Side-chain replacements in a minibinder against an Mrr domain protein

The target was the restriction endonuclease type IV Mrr domain-containing protein from Massilia sp. KIM.

Target sequence: MAQQREGSAVADEENDHDQFAASLLALTLIRNGYLTQKEVRVGRGRTADLLVSKEMQDGSVDRFAVELKWVSSPTQVQQIGEDLLAQRKALSALLGIPVYGAFVIGDGSEVQVDAELESRMLYSPEDMRVLTLQPT

Starting minibinder: MSSEIKVAIQVFPFSKKKGGKKTYAVFLKIPGGFSRYVLLPDVDEDADEEEVWELAIELVKKKLSQ

The predicted pose of the binder on its target:
Amino acid sequence: MAQQREGSAVADEENDHDQFAASLLALTLIRNGYLTQKEVRVGRGRTADLLVSKEMQDGSVDRFAVELKWVSSPTQVQQIGEDLLAQRKALSALLGIPVYGAFVIGDGSEVQVDAELESRMLYSPEDMRVLTLQPT
Amino acid sequence: MSSEIKVAIQVFPFSKKKGGKKTYAVFLKIPGGFSRYVLLPDVDEDADEEEVWELAIELVKKKLSQ
């Protein structure tokens, strides 16, 4: 029976799925050259779930925040995303950078992400396979 | 009515060994669909690449049959 945690939570090992989304984001982004910071205070009592940055070859900085949201089923992703749009826009305005969403589904073993976040998370593009499935 | 579903799949190591097991993350996407990442747990540490892919494909088929 997982609960939302504030600050320094202690009893987390009983549900390994609670860590999948955060670890997935960190692993894939770090492997793609990003620096990541968790639970960053951003002013006005607000905290970003993840703050991410990478210095690009042209000298510019690709910087963004990620908001994690738990949903009970995949069918809630669109509605919850729409409900949170104003909140994400407000955070983006406060930070001066884009804010992308990641949804943690059900028991935490599935994560769905914005396309912009996905493009930054690709681990090994050469190892992608395409499977053709038929209903028979 | 016959239809084909084309699914892009990627598999990558995710976590360290737990009692001789590894965990992978499996990316899957249908054109026009969501980008989904799914945990693939409890894979033998000495499984070769093709064994891992077979397990990932089975997981994807299960997810899409729901």

All structures and binding outcomes described here were predicted by computation, not measured.

The first mutant changed Leu39 to Trp in the binder's third strand, and computed binding stayed about level. Leu39 had rested against target Phe20 and Ser109, with a backbone hydrogen bond to the latter. The indole kept these contacts and reached target Asp16 and His17, but the added surface brought no evident benefit, and the starting design remained the running best.

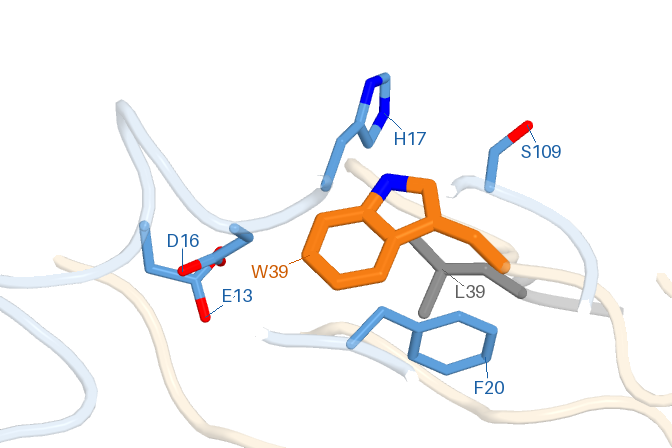
Leu39 to Trp near target Asp16, His17, Phe20 and Ser109, with the old side chain gray, the new one orange and target residues blue. Throughout, dashed lines are the polar contacts of just the one model drawn; the description keeps to bonds found in a majority of the models.

The second mutant combined Glu4 to Val in the binder's N-terminal loop, Ile5 to Thr in its first strand and Leu39 to Ala. It was neither superior nor inferior by the score and was set aside. Val4 traded target Gln134 for Pro135, while Thr5 and Ala39 preserved the backbone hydrogen bonds to target Leu133 and Ser109. Such bonds do not involve the side chain, which may explain the tolerance.

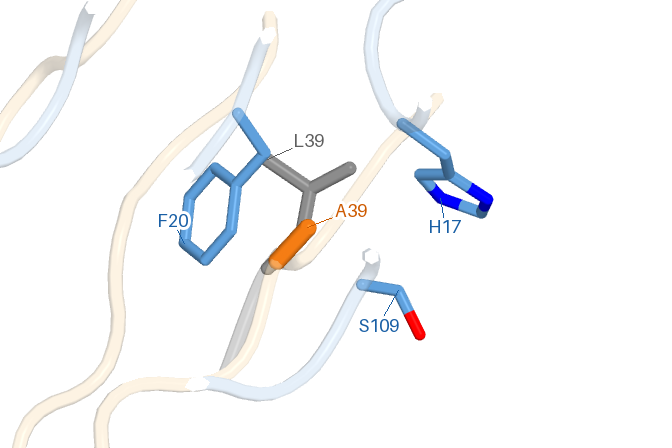
Leu39 to Ala beside target His17, Phe20 and Ser109.

Glu4 to Ala, together with Tyr37 to Thr and Leu39 to Glu in the third strand, gave a poorer predicted binder. Ala4 only grazed the target's C-terminal end, and Thr37 still met target Leu24 but fell short of Met121. Glu39 put a carboxylate against target Phe20. Either thinner packing or a charge beside an aromatic ring could have been responsible.

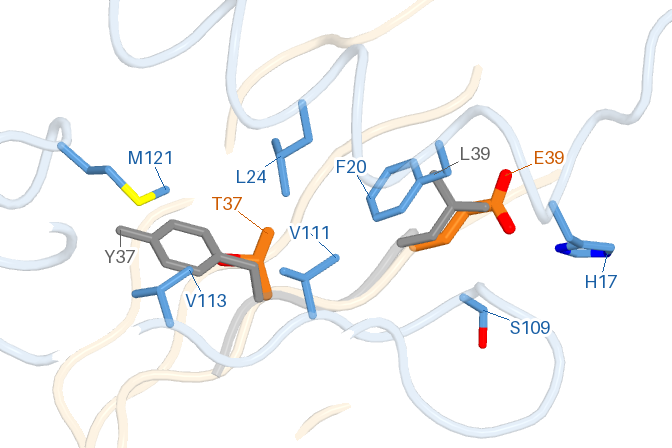
Tyr37 to Thr and Leu39 to Glu, with target Phe20, Leu24, Ser109 and Met121.

In the binder's helix, Lys61 to Gln made no appreciable difference in silico and was not kept. Glutamine lay against target Leu133 as lysine had, suggesting that this contact needed the aliphatic stem more than the charge.

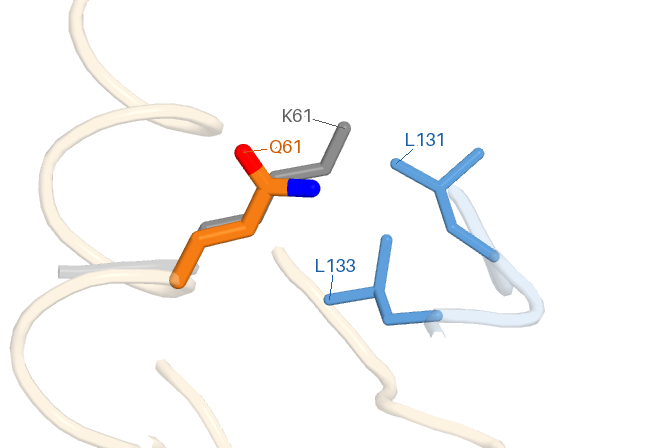
Lys61 to Gln next to target Leu131 and Leu133.

Changing Lys18 to Arg in a binder loop left computed binding much as it was, and the running best stood. Neither residue held a lasting contact with the target, and the positive charge was conserved.

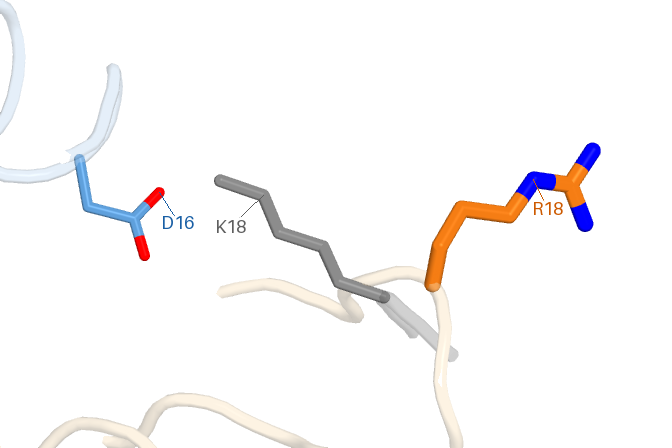
Lys18 to Arg, shown with target Asp16.

Ser35 to Arg, in the loop before the third strand, was predicted to destabilize the complex severely. The serine had tucked against target Glu118, hydrogen bonding to it while pairing its backbone with target Val113. Arginine lay along target Met121 and Tyr123, and its backbone paired with Val111 instead. Binder Phe12 and Phe14 also lost contacts on a target helix. Despite the nearby acid, the site apparently suited a small polar residue better than a long cation.

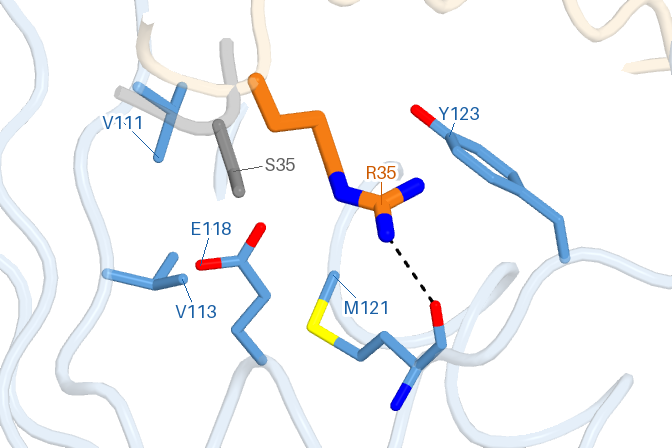
Ser35 to Arg among target Val111, Val113, Glu118, Met121 and Tyr123.

With Phe14 to Tyr in the first strand, computed binding went down. The phenyl ring had covered Phe20, Ser23, Leu24 and Leu27 on the target helix. Tyrosine gained a hydrogen bond to the backbone of Phe20 but gave up both leucines, so accommodating the hydroxyl probably drew the ring off its hydrophobic seat.

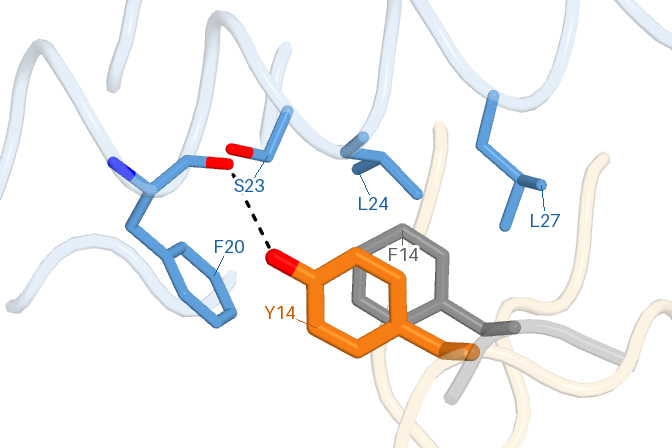
Phe14 to Tyr against target Phe20, Ser23, Leu24 and Leu27.

Phe27 to Trp, in the second strand, outperformed the starting design in silico and became the running best. Phenylalanine had touched target Glu118 and Met128, whereas tryptophan lay against Leu122 and Met128, plausibly a better hydrophobic match for an aromatic ring. Binder Phe12 also picked up target Leu27 and Arg31, and binder Lys29 settled against Glu118.

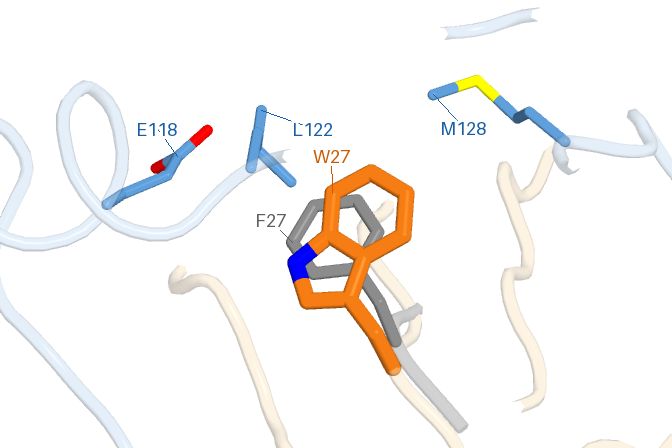
Phe27 to Trp with target Glu118, Leu122 and Met128.

On that background, Trp53 to Ile in the helix produced a far poorer predicted binder. The indole had offered a broad face to target Arg129, which isoleucine scarcely reached. The binder shifted and its first strand slipped in register: binder Ser3 and Ile5 took over the backbone pairing with target Leu133 and Leu131 from Ile5 and Val7. Trp53 may therefore have helped to hold the pose.

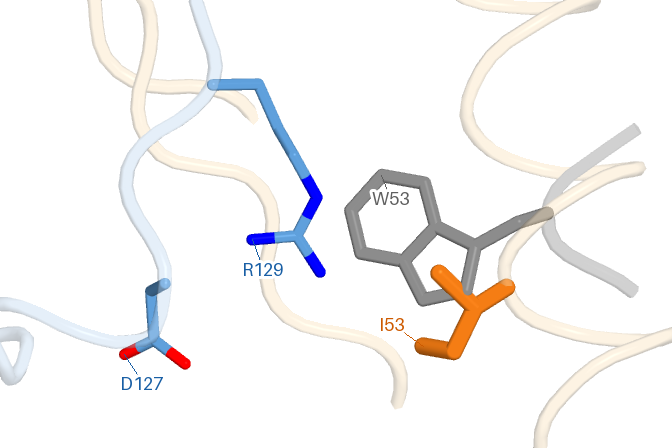
Trp53 to Ile near target Asp127 and Arg129.

The next mutant carried Pro13 to Thr and Ser15 to Thr in the first strand, along with Tyr37 to Phe, and was inferior by the score. Binder positions 13 and 15 had little or no contact with the target before or after. Phe37 retained the tyrosine's partners and added target Val113, but binder Phe12 left target Leu24, Leu27 and Arg31 for Tyr123. The loss could not be assigned to any one replacement.

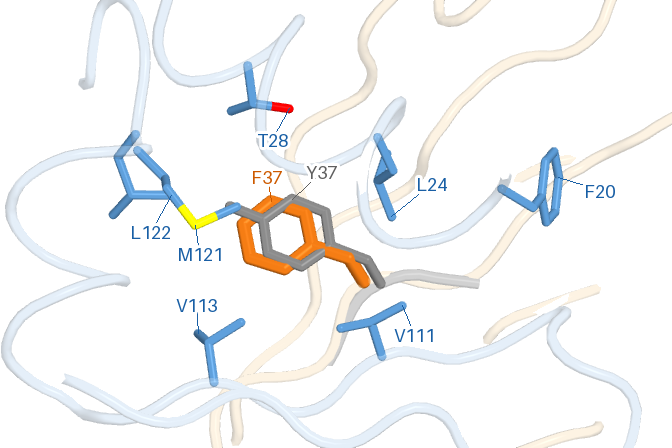
Tyr37 to Phe among target Leu24, Val111, Val113 and Met121.

Ile57 to Leu, in the helix, performed on a par with the running best in silico and was not adopted. Leucine lost the isoleucine's contact with target Leu131, while binder Tyr37 gained target Val113. The lost contact was perhaps minor, or offset by adjustments elsewhere.

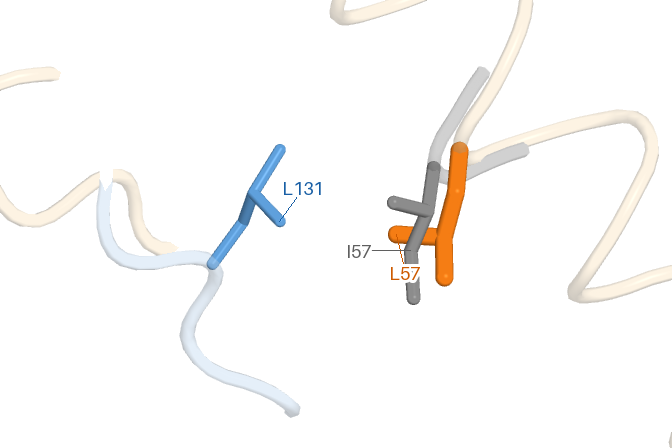
Ile57 to Leu beside target Leu131.

Trp53 to Ala was predicted to destabilize the complex. A methyl group could hardly reach target Arg129, and binder Lys61 lost touch with target Leu131. Both replacements at position 53 thus pointed to the value of a large ring against the arginine, although side-chain size did not explain why isoleucine fared worse than alanine.

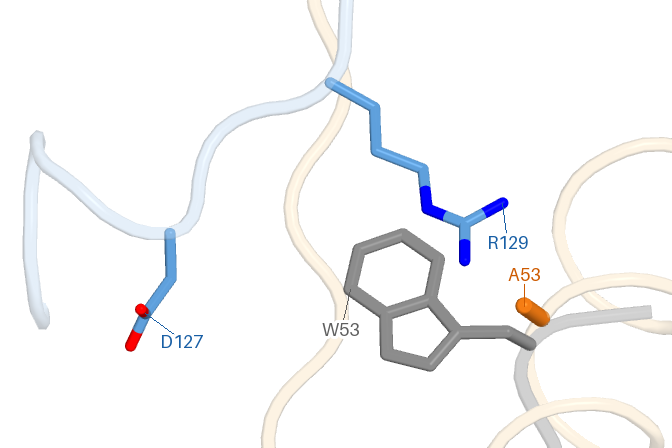
Trp53 to Ala, with target Asp127 and Arg129.

Val7 to Trp, in the first strand, underperformed the running best in silico. The backbone hydrogen bond to target Leu131 survived, but the side chain moved its packing from Leu131 to Leu133. A compact, beta-branched residue probably fitted these paired strands more comfortably than an indole.

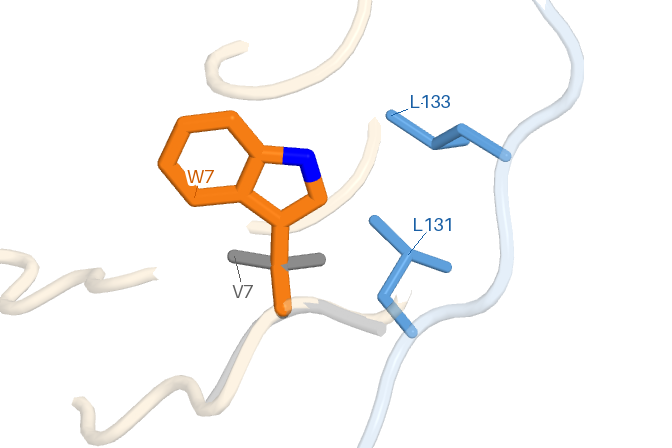
Val7 to Trp alongside target Leu131 and Leu133.

With Glu4 to Trp, computed binding went up, and this replacement joined Trp27 in the running best. Glutamate had touched target Thr132 and hydrogen bonded to Gln134; tryptophan gave up that bond and spread across Thr132, Leu133 and Gln134. The binder's helix also engaged this end of the target, with Ile57 on target Leu133, Leu64 on target Pro135 and a backbone hydrogen bond from Lys61 to target Thr136. These gains seemingly outweighed some lost packing on target Leu131.

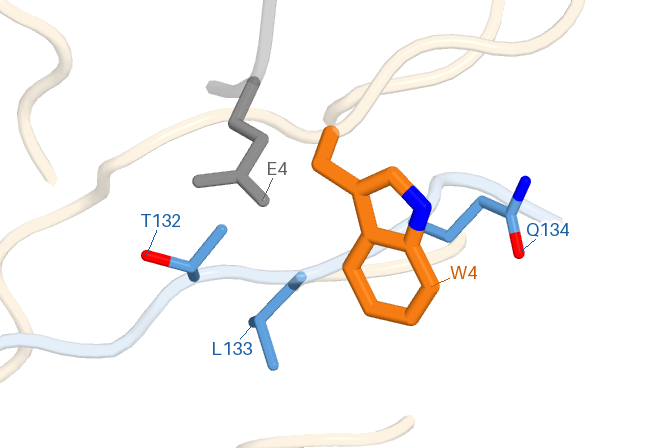
Glu4 to Trp with target Thr132, Leu133 and Gln134, the old binder superposed on the new pose.

Val38 to Leu, in the third strand, gave a comparable predicted binder and was not carried forward. Both side chains leaned on target Glu110, and the extra carbon found no new partner.

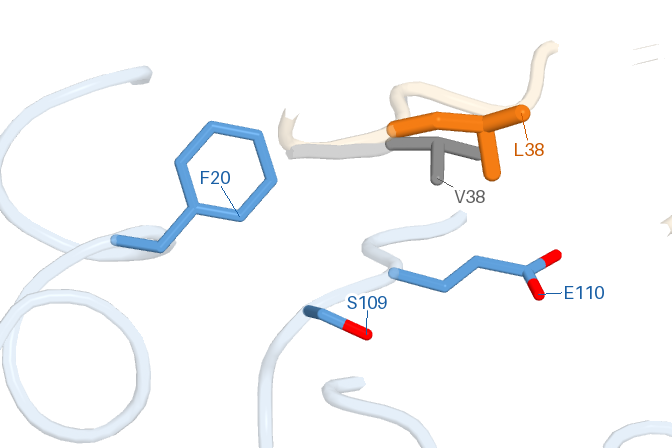
Val38 to Leu near target Phe20, Ser109 and Glu110.

Gln10 to Lys in the first strand, Phe34 to Pro in a loop and Tyr37 to Phe were together predicted to stabilize the complex, and all three entered the running best. Lys10 surrendered the glutamine's hydrogen bonds to the backbone of target Tyr123 and Ser124 and lay against Asp127 and Met128, where its charge may have complemented the aspartate. Pro34 sat on target Gln112, which phenylalanine had only brushed. Phe37 added target Val113 and Leu122 to Leu24 and Met121, a nonpolar setting for a ring without a hydroxyl. Since Phe37 had also appeared in a poorer mutant and none of these replacements was tested alone, the credit belonged to the combination.

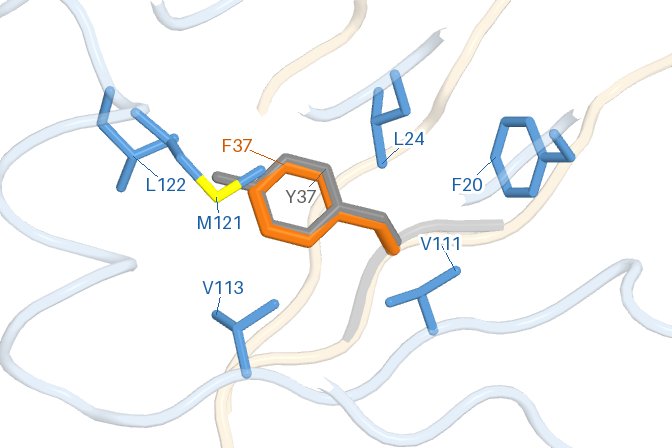
Tyr37 to Phe with target Leu24, Val113, Met121 and Leu122.

Ile9 to Val, Lys10 to Pro and Lys16 to Glu, all in the first strand, made a mutant that was far inferior by the score. The pose shifted, Val9 lacked the backbone hydrogen bond to target Arg129, and Pro10 lost target Asp127 and Met128. Position 16 made no persistent contact in either form. Proline has no amide hydrogen and fits poorly within a strand, making it a likely but unproven cause.

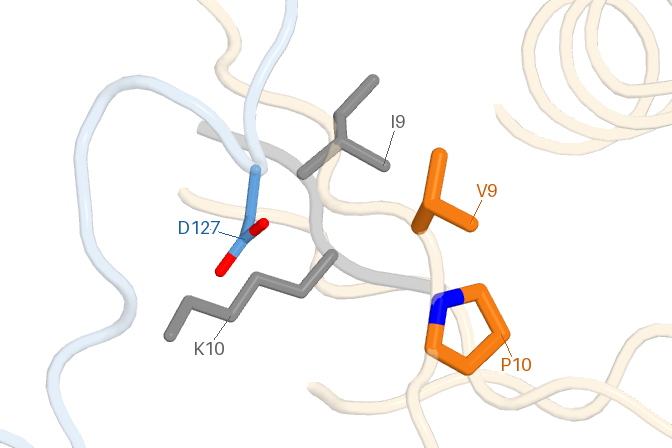
Ile9 to Val and Lys10 to Pro near target Asp127, the old binder superposed on the new pose.

The best design overall carried Glu4 to Trp, Gln10 to Lys, Phe27 to Trp, Phe34 to Pro and Tyr37 to Phe. It was a far better predicted binder than the starting design, and its interface was modelled with confidence.

Final minibinder: MSSWIKVAIKVFPFSKKKGGKKTYAVWLKIPGGPSRFVLLPDVDEDADEEEVWELAIELVKKKLSQ

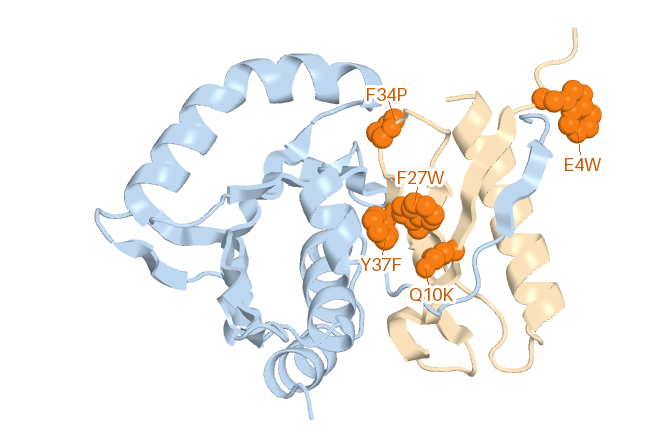
The whole final complex, with the target pale blue, the binder pale orange and side chains that differ from the start as orange spheres.

The predictions favored a binder that paired its backbone with the target along two edges: binder positions 5, 7 and 9 with target Leu133, Leu131 and Arg129, and binder positions 35, 37 and 39 with target Val113, Val111 and Ser109. Between those edges they favored aromatic rings on nonpolar patches, with Phe14 on the target helix, Trp27 on target Leu122 and Met128, and a ring at 37 on target Leu24 and Met121. Tryptophan was also preferred at binder position 4, over the target's C-terminal end, and at 53, against target Arg129. Lys10, Pro34 and Phe37 were favored as a set, and the final model retained salt bridges from binder Lys29 to target Glu118 and from binder Arg36 and Lys63 to target Glu110.

Binder positions 18, 38, 39, 57 and 61 tolerated the single replacements tried, without gain. The predictions argued against a bulky ring at 7, a hydroxyl on the ring at 14, a long cation in place of Ser35, a smaller aliphatic residue at 53 and, less certainly, proline at 10.